The target is the S-Ena type endospore appendage, a protein that forms fibres on the spores of Bacillales bacteria. The site is a stretch of β-strands and an adjoining loop, offering exposed backbone groups beside hydrophobic side chains.

Target sequence: MGCSKGCNNACCPTPEIFQEKICGNFNGGTAGIELMVWQAVPGDYFEGTFEIFNSASSSGSVTGDITAEMGETVVGPVPQGNSVANSVLEPSDFTISAPPNTSGKFCITLYKRVMP

Starting minibinder, 94 residues: SEEDEEVEVEELEDEDEEANTTNYEIPLTFKGEEYVINAWKLQSGLLIINVQNDGKYILAMNKTLEESIEELEEELEDEEIKEVIIRIVREVLQ

The predicted pose of the binder on its target:
Amino acid sequence: MGCSKGCNNACCPTPEIFQEKICGNFNGGTAGIELMVWQAVPGDYFEGTFEIFNSASSSGSVTGDITAEMGETVVGPVPQGNSVANSVLEPSDFTISAPPNTSGKFCITLYKRVMP
Amino acid sequence: SEEDEEVEVEELEDEDEEANTTNYEIPLTFKGEEYVINAWKLQSGLLIINVQNDGKYILAMNKTLEESIEELEEELEDEEIKEVIIRIVREVLQ
Repeated sequence: MGCSKGCNNACCPTPEIFQEKICGNFNGGTAGIELMVWQAVPGDYFEGTFEIFNSASSSGSVTGDITAEMGETVVGPVPQGNSVANSVLEPSDFTISAPPNTSGKFCITLYKRVMP
Repeated sequence: SEEDEEVEVEELEDEDEEANTTNYEIPLTFKGEEYVINAWKLQSGLLIINVQNDGKYILAMNKTLEESIEELEEELEDEEIKEVIIRIVREVLQ
């Protein structure tokens, strides 16, 4: 990986990679929920890993939807008592579809480049 | 915690050394109803706040604390729970 535009006979500094991690919970309640848990401007993050943990006490499976540059990618269906994770390039939002009487946690690990 | 509310604040932190996102999970029971407040302080210093109750949610995203509170004030309809949630958000995320 050589220097990009704007460098003259000098080694360009490489971008630094920063990680952000967002973990939270969801609860479908009595009616179910479609919960958007994260959104960013497309291009802010070059990669992300999206995980759903579905509680063993849940009545059914939970699904997540990742919107990314290449289109939508699904996390799950995640059976009760299990977790599923997917990694995608250039993610921009994440939504959890939790049926009634389901609950659990999610974790999103995001990577961005920052020039020093 | 001795009134109509039960609150336990859990701060979850990432191990990234320079720009961790700080995660907060604040379960709240108010008059027999369960709420969960999830909040995140981003590297930028802006917040994401998510308030869930029985399959419904309010989301304030990419905002300052005061902007987030303004949005919560506009979106929460019950005046009693609004006051409680706003107080907790101010105390925890300040």

At the outset, side chains from the binder's strands reach the target's backbone along K21 to N27, while others rest against the target's I33, L35, M36 and W38. All structures here are computed, and the effect of each edit is inferred from a prediction of the interface, with nothing measured. Each mutant is compared with the parent sequence, meaning the best design so far.

Q: The binder's E13 sits in a loop and makes no lasting contact with the target. Does E13→P leave predicted affinity intact?

A: No, predicted affinity drops, and the binder can no longer be placed reliably on the target. No lost contact explains this, though proline may restrict the shapes the loop can take.

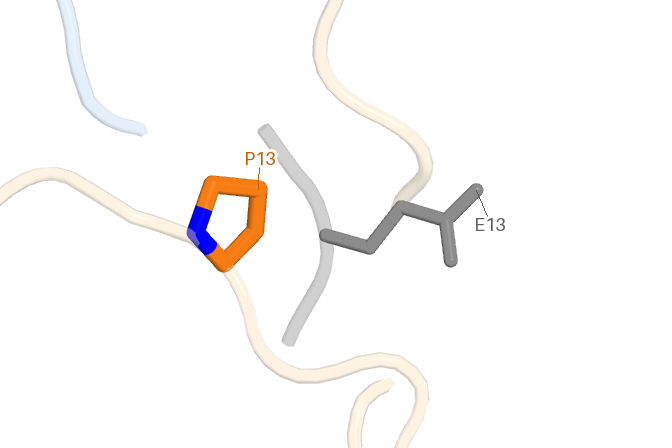
E13→P, with the old side chain gray and the new one orange; target residues, blue in these close-ups, are too distant here to be drawn. These views use one predicted model apiece and draw its polar contacts as dashes; some don't hold up in repeat predictions, and the text doesn't count them.

Q: The binder's loop residue D54 hydrogen-bonds to both the backbone and the side chain of target T30. Would leaving D54→I off the panel mean missing a better binder?

A: No, predicted binding declines, and no dependable complex emerges. Isoleucine's side chain cannot form hydrogen bonds, and its branched shape may suit this loop less well than aspartate.

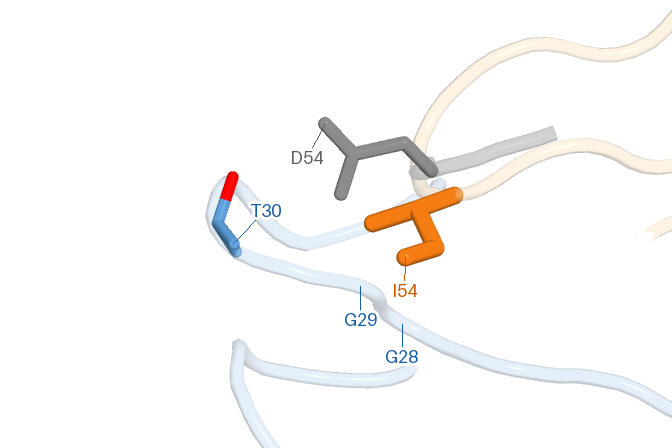
D54→I laid onto the parent's pose, beside target G28, G29 and T30.

Q: L59, in the binder's fifth strand, rests against target M36. Compared with the parent sequence, does L59→F improve binding?

A: No, modelled binding declines, and the binder's position becomes uncertain. Both side chains are hydrophobic, so the likely difficulty is fitting a larger, rigid ring where leucine sits.

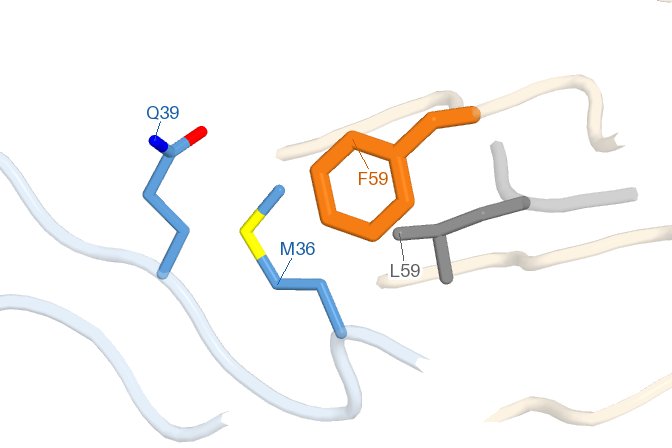
L59→F with target M36 and Q39.

Q: The binder's loop residue A19 grazes target Q19 and E20, and its third-strand L42 grazes target E20 and I22. True or false: A19→Q with L42→F would favor binding.

A: False; the pair is predicted to disfavor binding. There is no trustworthy arrangement from which to read new contacts, and either edit could be responsible.

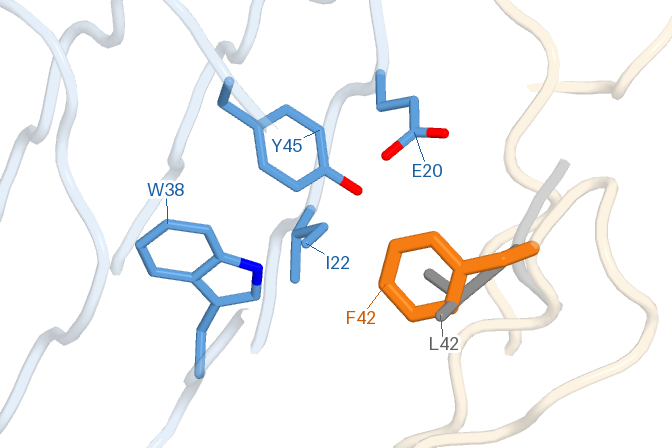
L42→F with target E20, I22, W38 and Y45.

Q: Now L42→F, at that same light contact with target E20 and I22, comes with D14→E, at a binder loop position with no stable target contact. What is the expected affinity change?

A: A decrease, again without a well-defined complex. Aspartate to glutamate keeps the charge, and phenylalanine is common to both mutants, so suspicion falls on the ring. Its effect is not isolated, however.

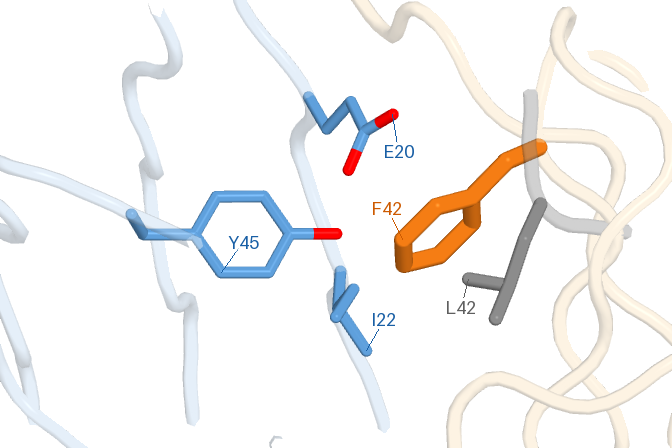
L42→F with target E20, I22 and Y45.

Q: The binder's A19 only just reaches target Q19 and E20. Does A19→L leave predicted affinity intact?

A: Yes, predicted affinity is about the same. Leucine lies against target Q19 and K21, but contact with these flexible, polar side chains may be worth little. The parent sequence keeps its alanine.

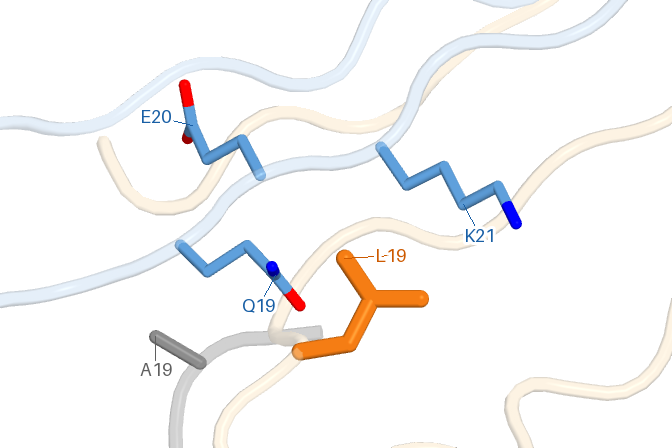
A19→L near target Q19, E20 and K21, with the old binder laid onto the new pose.

Q: G55, in a binder loop, brushes target N27, G28, G29, G32 and I33. If we skip G55→L, do we miss a better binder?

A: No, computed binding weakens, and the binder finds no clear seat. Glycine takes little room and permits unusual backbone angles, so leucine could crowd the target loop or strain the binder's own turn.

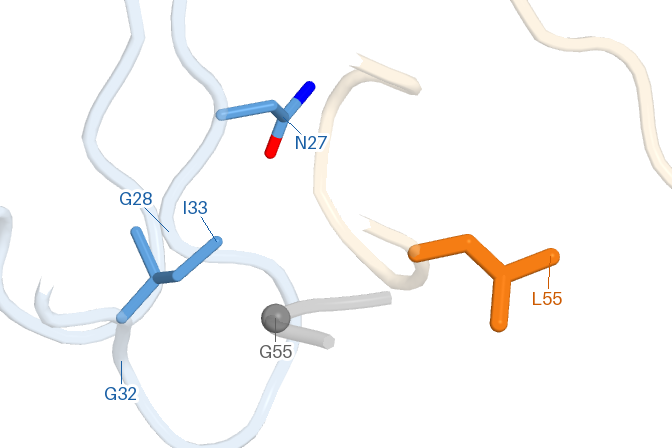
G55→L laid onto the parent's pose, beside target N27, G28, G32 and I33.

Q: The binder's third-strand N38 touches target G24 and hydrogen-bonds to the backbone of N25. Its fifth-strand M61 leans on target W38 and Q39. Does N38→L with M61→T improve on the parent sequence?

A: No, predicted binding declines, and the docking is unresolved. Leucine gives up a side-chain hydrogen bond, while threonine lacks methionine's reach. Either loss, or both, could matter.

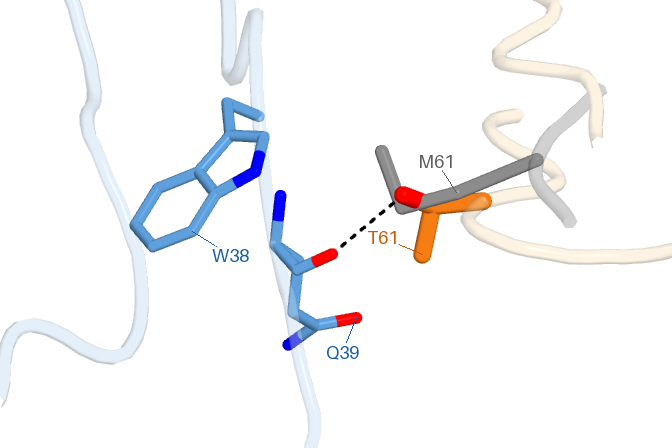
M61→T with target W38 and Q39.

Q: The binder's loop residue E18 has no persistent target contact, and its fourth-strand N50 lightly meets target L35. True or false: E18→D with N50→P would favor binding.

A: False; binding is expected to suffer, and no convincing complex forms. Proline lacks the backbone NH used in strand pairing and may disturb the sheet, although the two edits cannot be separated here.

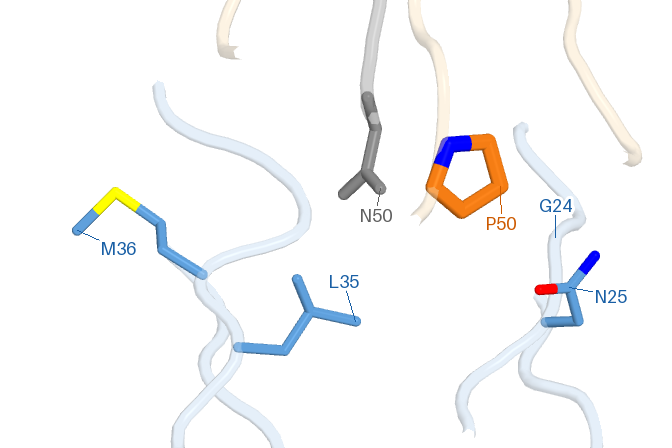
N50→P laid onto the parent's pose, beside target G24, N25, L35 and M36.

Q: In the binder's third strand, N38 meets target G24 and the backbone of N25. Nearby, W40 lies against target I22, C23 and F106 and hydrogen-bonds to the C23 backbone. What is the expected affinity change for N38→D with W40→H?

A: A large increase, and both edits enter the parent sequence. D38 keeps the earlier contacts and adds packing and another hydrogen bond with target N25, while H40 retains only the contact with I22. Elsewhere, binder T21 and L42 settle against target E20 and I22 respectively, and binder Y57 gains a hydrogen bond to the backbone of target E34.

The smaller ring may let the sheet sit more snugly, or aspartate may anchor it better. Neither edit can take the credit alone.

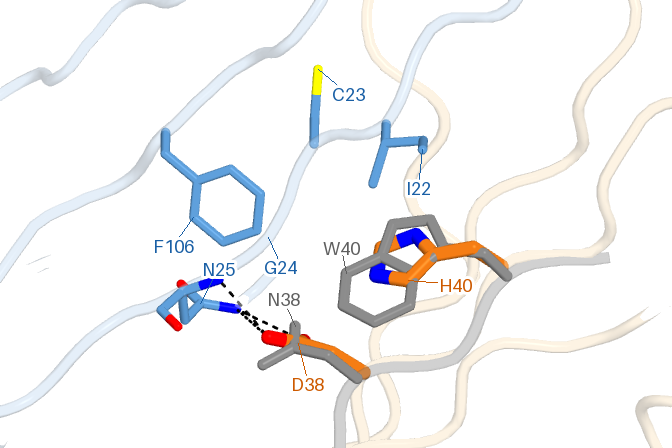
W40→H and N38→D with target I22, C23, G24, N25 and F106.

Q: In this new parent sequence, loop residue Q43 contacts target F18 and E20, bonds through its backbone to E20, and hydrogen-bonds to target K112. Does Q43→L leave predicted affinity intact?

A: No, predicted affinity drops sharply, with no reliable placement. Leucine is similar in size but has no amide, which suggests that glutamine's polar tip matters beside these charged residues.

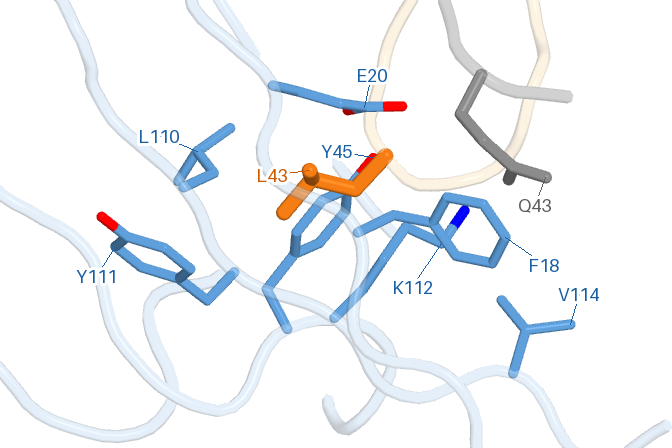
Q43→L laid onto the parent's pose, among target F18, E20, Y45, L110, Y111, K112 and V114.

Q: The binder's A19 now rests on target K21. Would passing over A19→I mean missing a better binder?

A: No, it is predicted to bind about the same, and alanine stays. Isoleucine touches target Q19 and K21, and binder M61 reaches target V37, but binder Y57 loses its bond to the E34 backbone. As with leucine, extra bulk here seems to buy little.

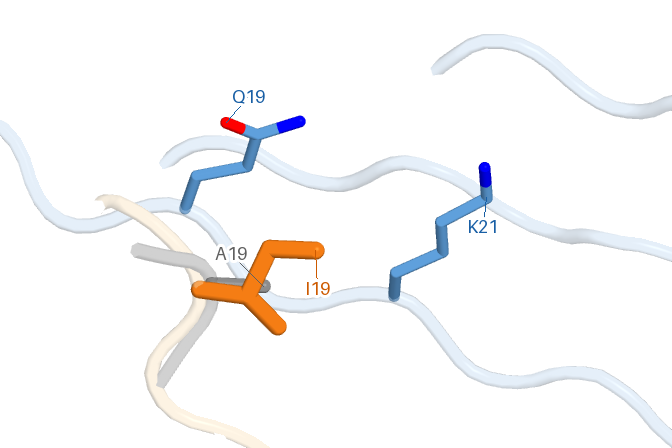
A19→I with target Q19 and K21.

Q: N62, in the binder's fifth strand, hydrogen-bonds to the backbone of target Q39. Does N62→G bind better than the parent sequence?

A: No, modelled binding falls steeply, and the complex is poorly defined. Glycine removes the bonding side chain and may also loosen the strand.

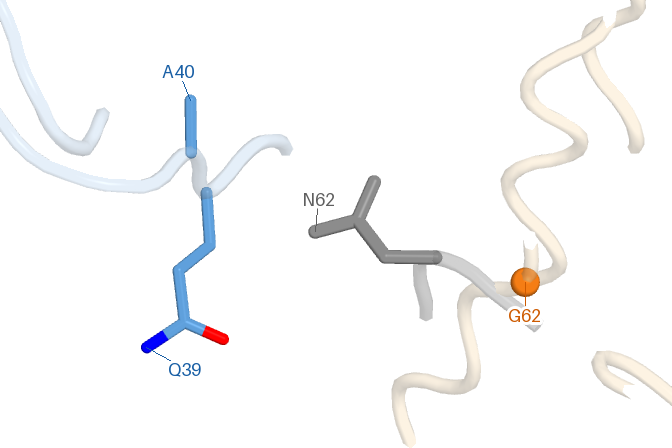
N62→G with target Q39 and A40.

Q: The binder's D54 now only skims target G29 and T30. True or false: D54→S would favor binding.

A: False; it strongly disfavors predicted binding and leaves the binder's position in doubt. Such faint contacts do not explain so large a loss. Since small, polar serine and hydrophobic isoleucine both fare poorly, aspartate's charge or its ability to shape a turn may be what counts.

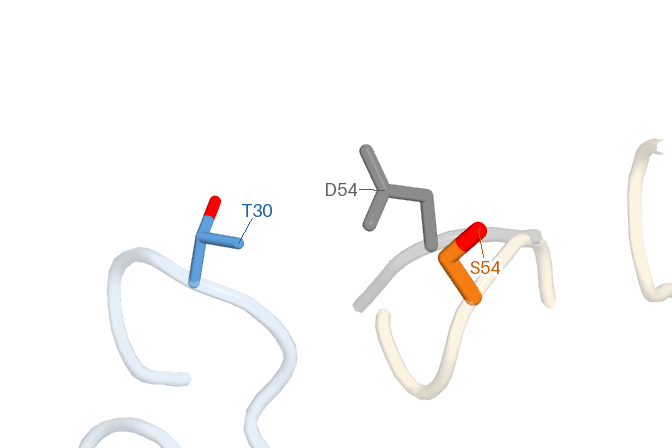
D54→S laid onto the parent's pose, beside target T30.

Q: The binder's fifth-strand Y57 lies across target I33 and L35 and hydrogen-bonds to the E34 backbone. What is the expected affinity change for Y57→V?

A: A large decrease, with no credible bound arrangement. Valine suits strands, but it has no hydroxyl and is probably too short to cover this hydrophobic patch.

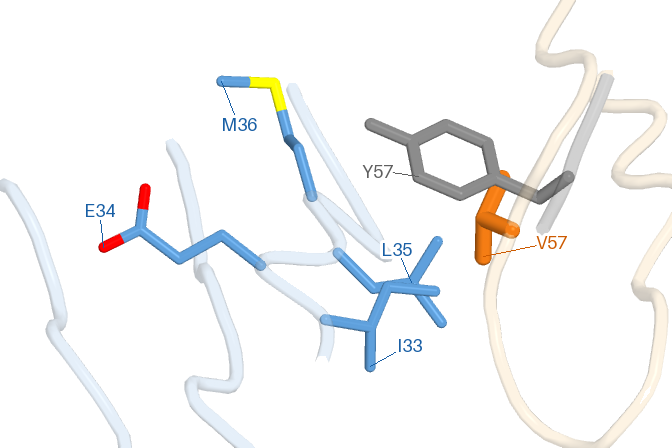
Y57→V laid onto the parent's pose, beside target I33, E34, L35 and M36.

Q: The binder's loop residue L12 grazes target C23. Its second-strand N23 hydrogen-bonds to the backbone of target K21 and touches I22. Does L12→F with N23→Y leave predicted affinity intact?

A: No, predicted affinity is far lower, and the docking is uncertain. Tyrosine may be too long for a place where a short amide meets the target backbone, though the phenylalanine could contribute too.

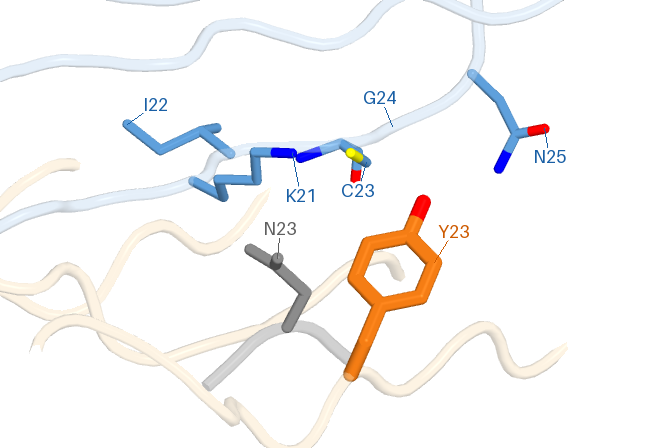
N23→Y laid onto the parent's pose, beside target K21, I22, C23, G24 and N25.

Q: N23→V alone replaces that same binder amide, which meets the target's K21 backbone and I22. Would dropping this mutant cost us a better binder?

A: No, computed binding declines greatly. This time the contacts can be read: valine scarcely reaches target K21, and the hydrogen bond is gone. Binder D38 also loses its packing on target N25, and binder Y57 its bond to E34.

New contacts do appear, from binder T21 to target K21, H40 to the C23 backbone, and Q52 to N25, but they do not compensate. The asparagine probably helps hold the two proteins in register.

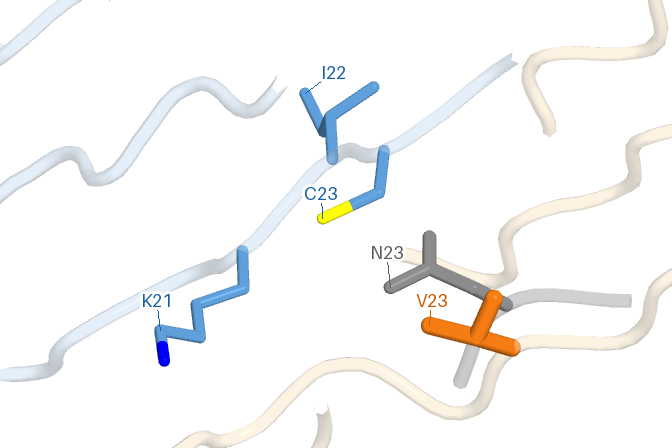
N23→V with target K21, I22 and C23.

Q: The binder's loop residue E13 still has no lasting target contact. Compared with the parent sequence, does E13→L improve binding?

A: Yes, predicted binding improves, and the edit is carried forward. Leucine makes no lasting contact either, so the contacts offer no explanation. Proline removed the same charge and did worse in the earlier parent, which hints that loop conformation is involved.

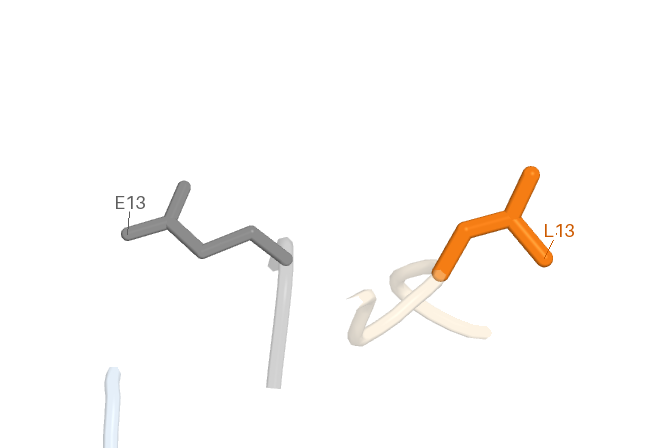
E13→L with the old binder laid onto the new pose and no target residue near enough to draw.

Q: The binder's loop residue D16 brushes target Q19, and its fifth-strand L59 now only lightly meets target M36. True or false: D16→Y with L59→F would favor binding.

A: False; the pair is predicted to weaken binding greatly, and no secure placement remains. L59→F was unfavorable alone in the starting design, making it a plausible cause, but D16→Y may share the blame.

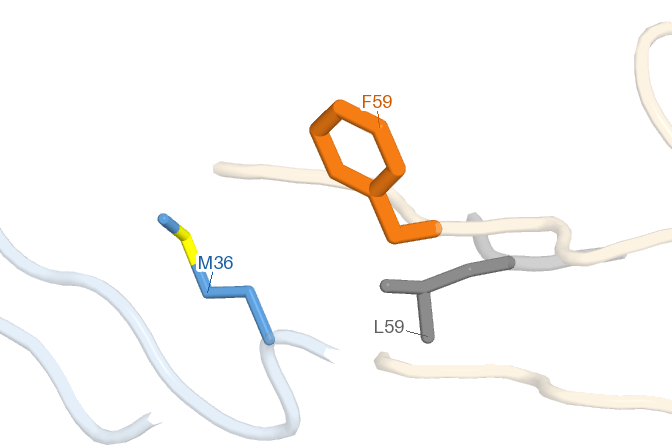
L59→F laid onto the parent's pose, beside target M36.

The best design overall carries E13→L, N38→D and W40→H, and is predicted to bind far better than the start, with a confidently modelled interface.

Final sequence: SEEDEEVEVEELLDEDEEANTTNYEIPLTFKGEEYVIDAHKLQSGLLIINVQNDGKYILAMNKTLEESIEELEEELEDEEIKEVIIRIVREVLQ

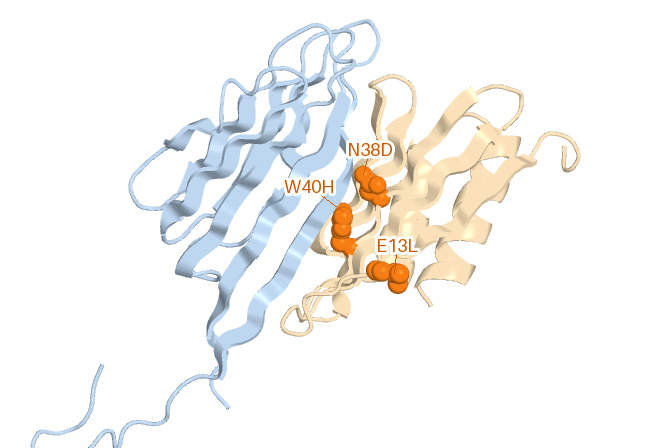
The whole final complex, with the target pale blue, the binder pale orange and the side chains that differ from the start as orange spheres.

What, then, does this target want? The predictions favor polar side chains that meet its exposed backbone. Binder N20 bonds to target Q19, T21 and N23 to K21, D38 and Q52 to N25, and N62 to Q39. Binder E25 adds a salt bridge to target K105, and Q43 a hydrogen bond to K112. Near target I22 to N25, aspartate at binder position 38 and histidine at 40 are favored as a pair over asparagine and tryptophan.

The favored design also covers the target's hydrophobic side chains, with binder L42 on I22, the aromatic Y57 on I33 and L35, and the long, flexible M61 on M36 and W38. In the binder's loops, the predictions prefer aspartate at 54, glycine at 55 and leucine at 13 despite little direct contact, while position 19 accepts alanine, leucine or isoleucine about equally.

They argue against hydrophobic replacements for binder N23 or Q43, against shortening Y57 or N62, and against proline at 13 or phenylalanine at 59. Phenylalanine at 42 and proline at 50 are also suspect, though each appears only alongside another edit.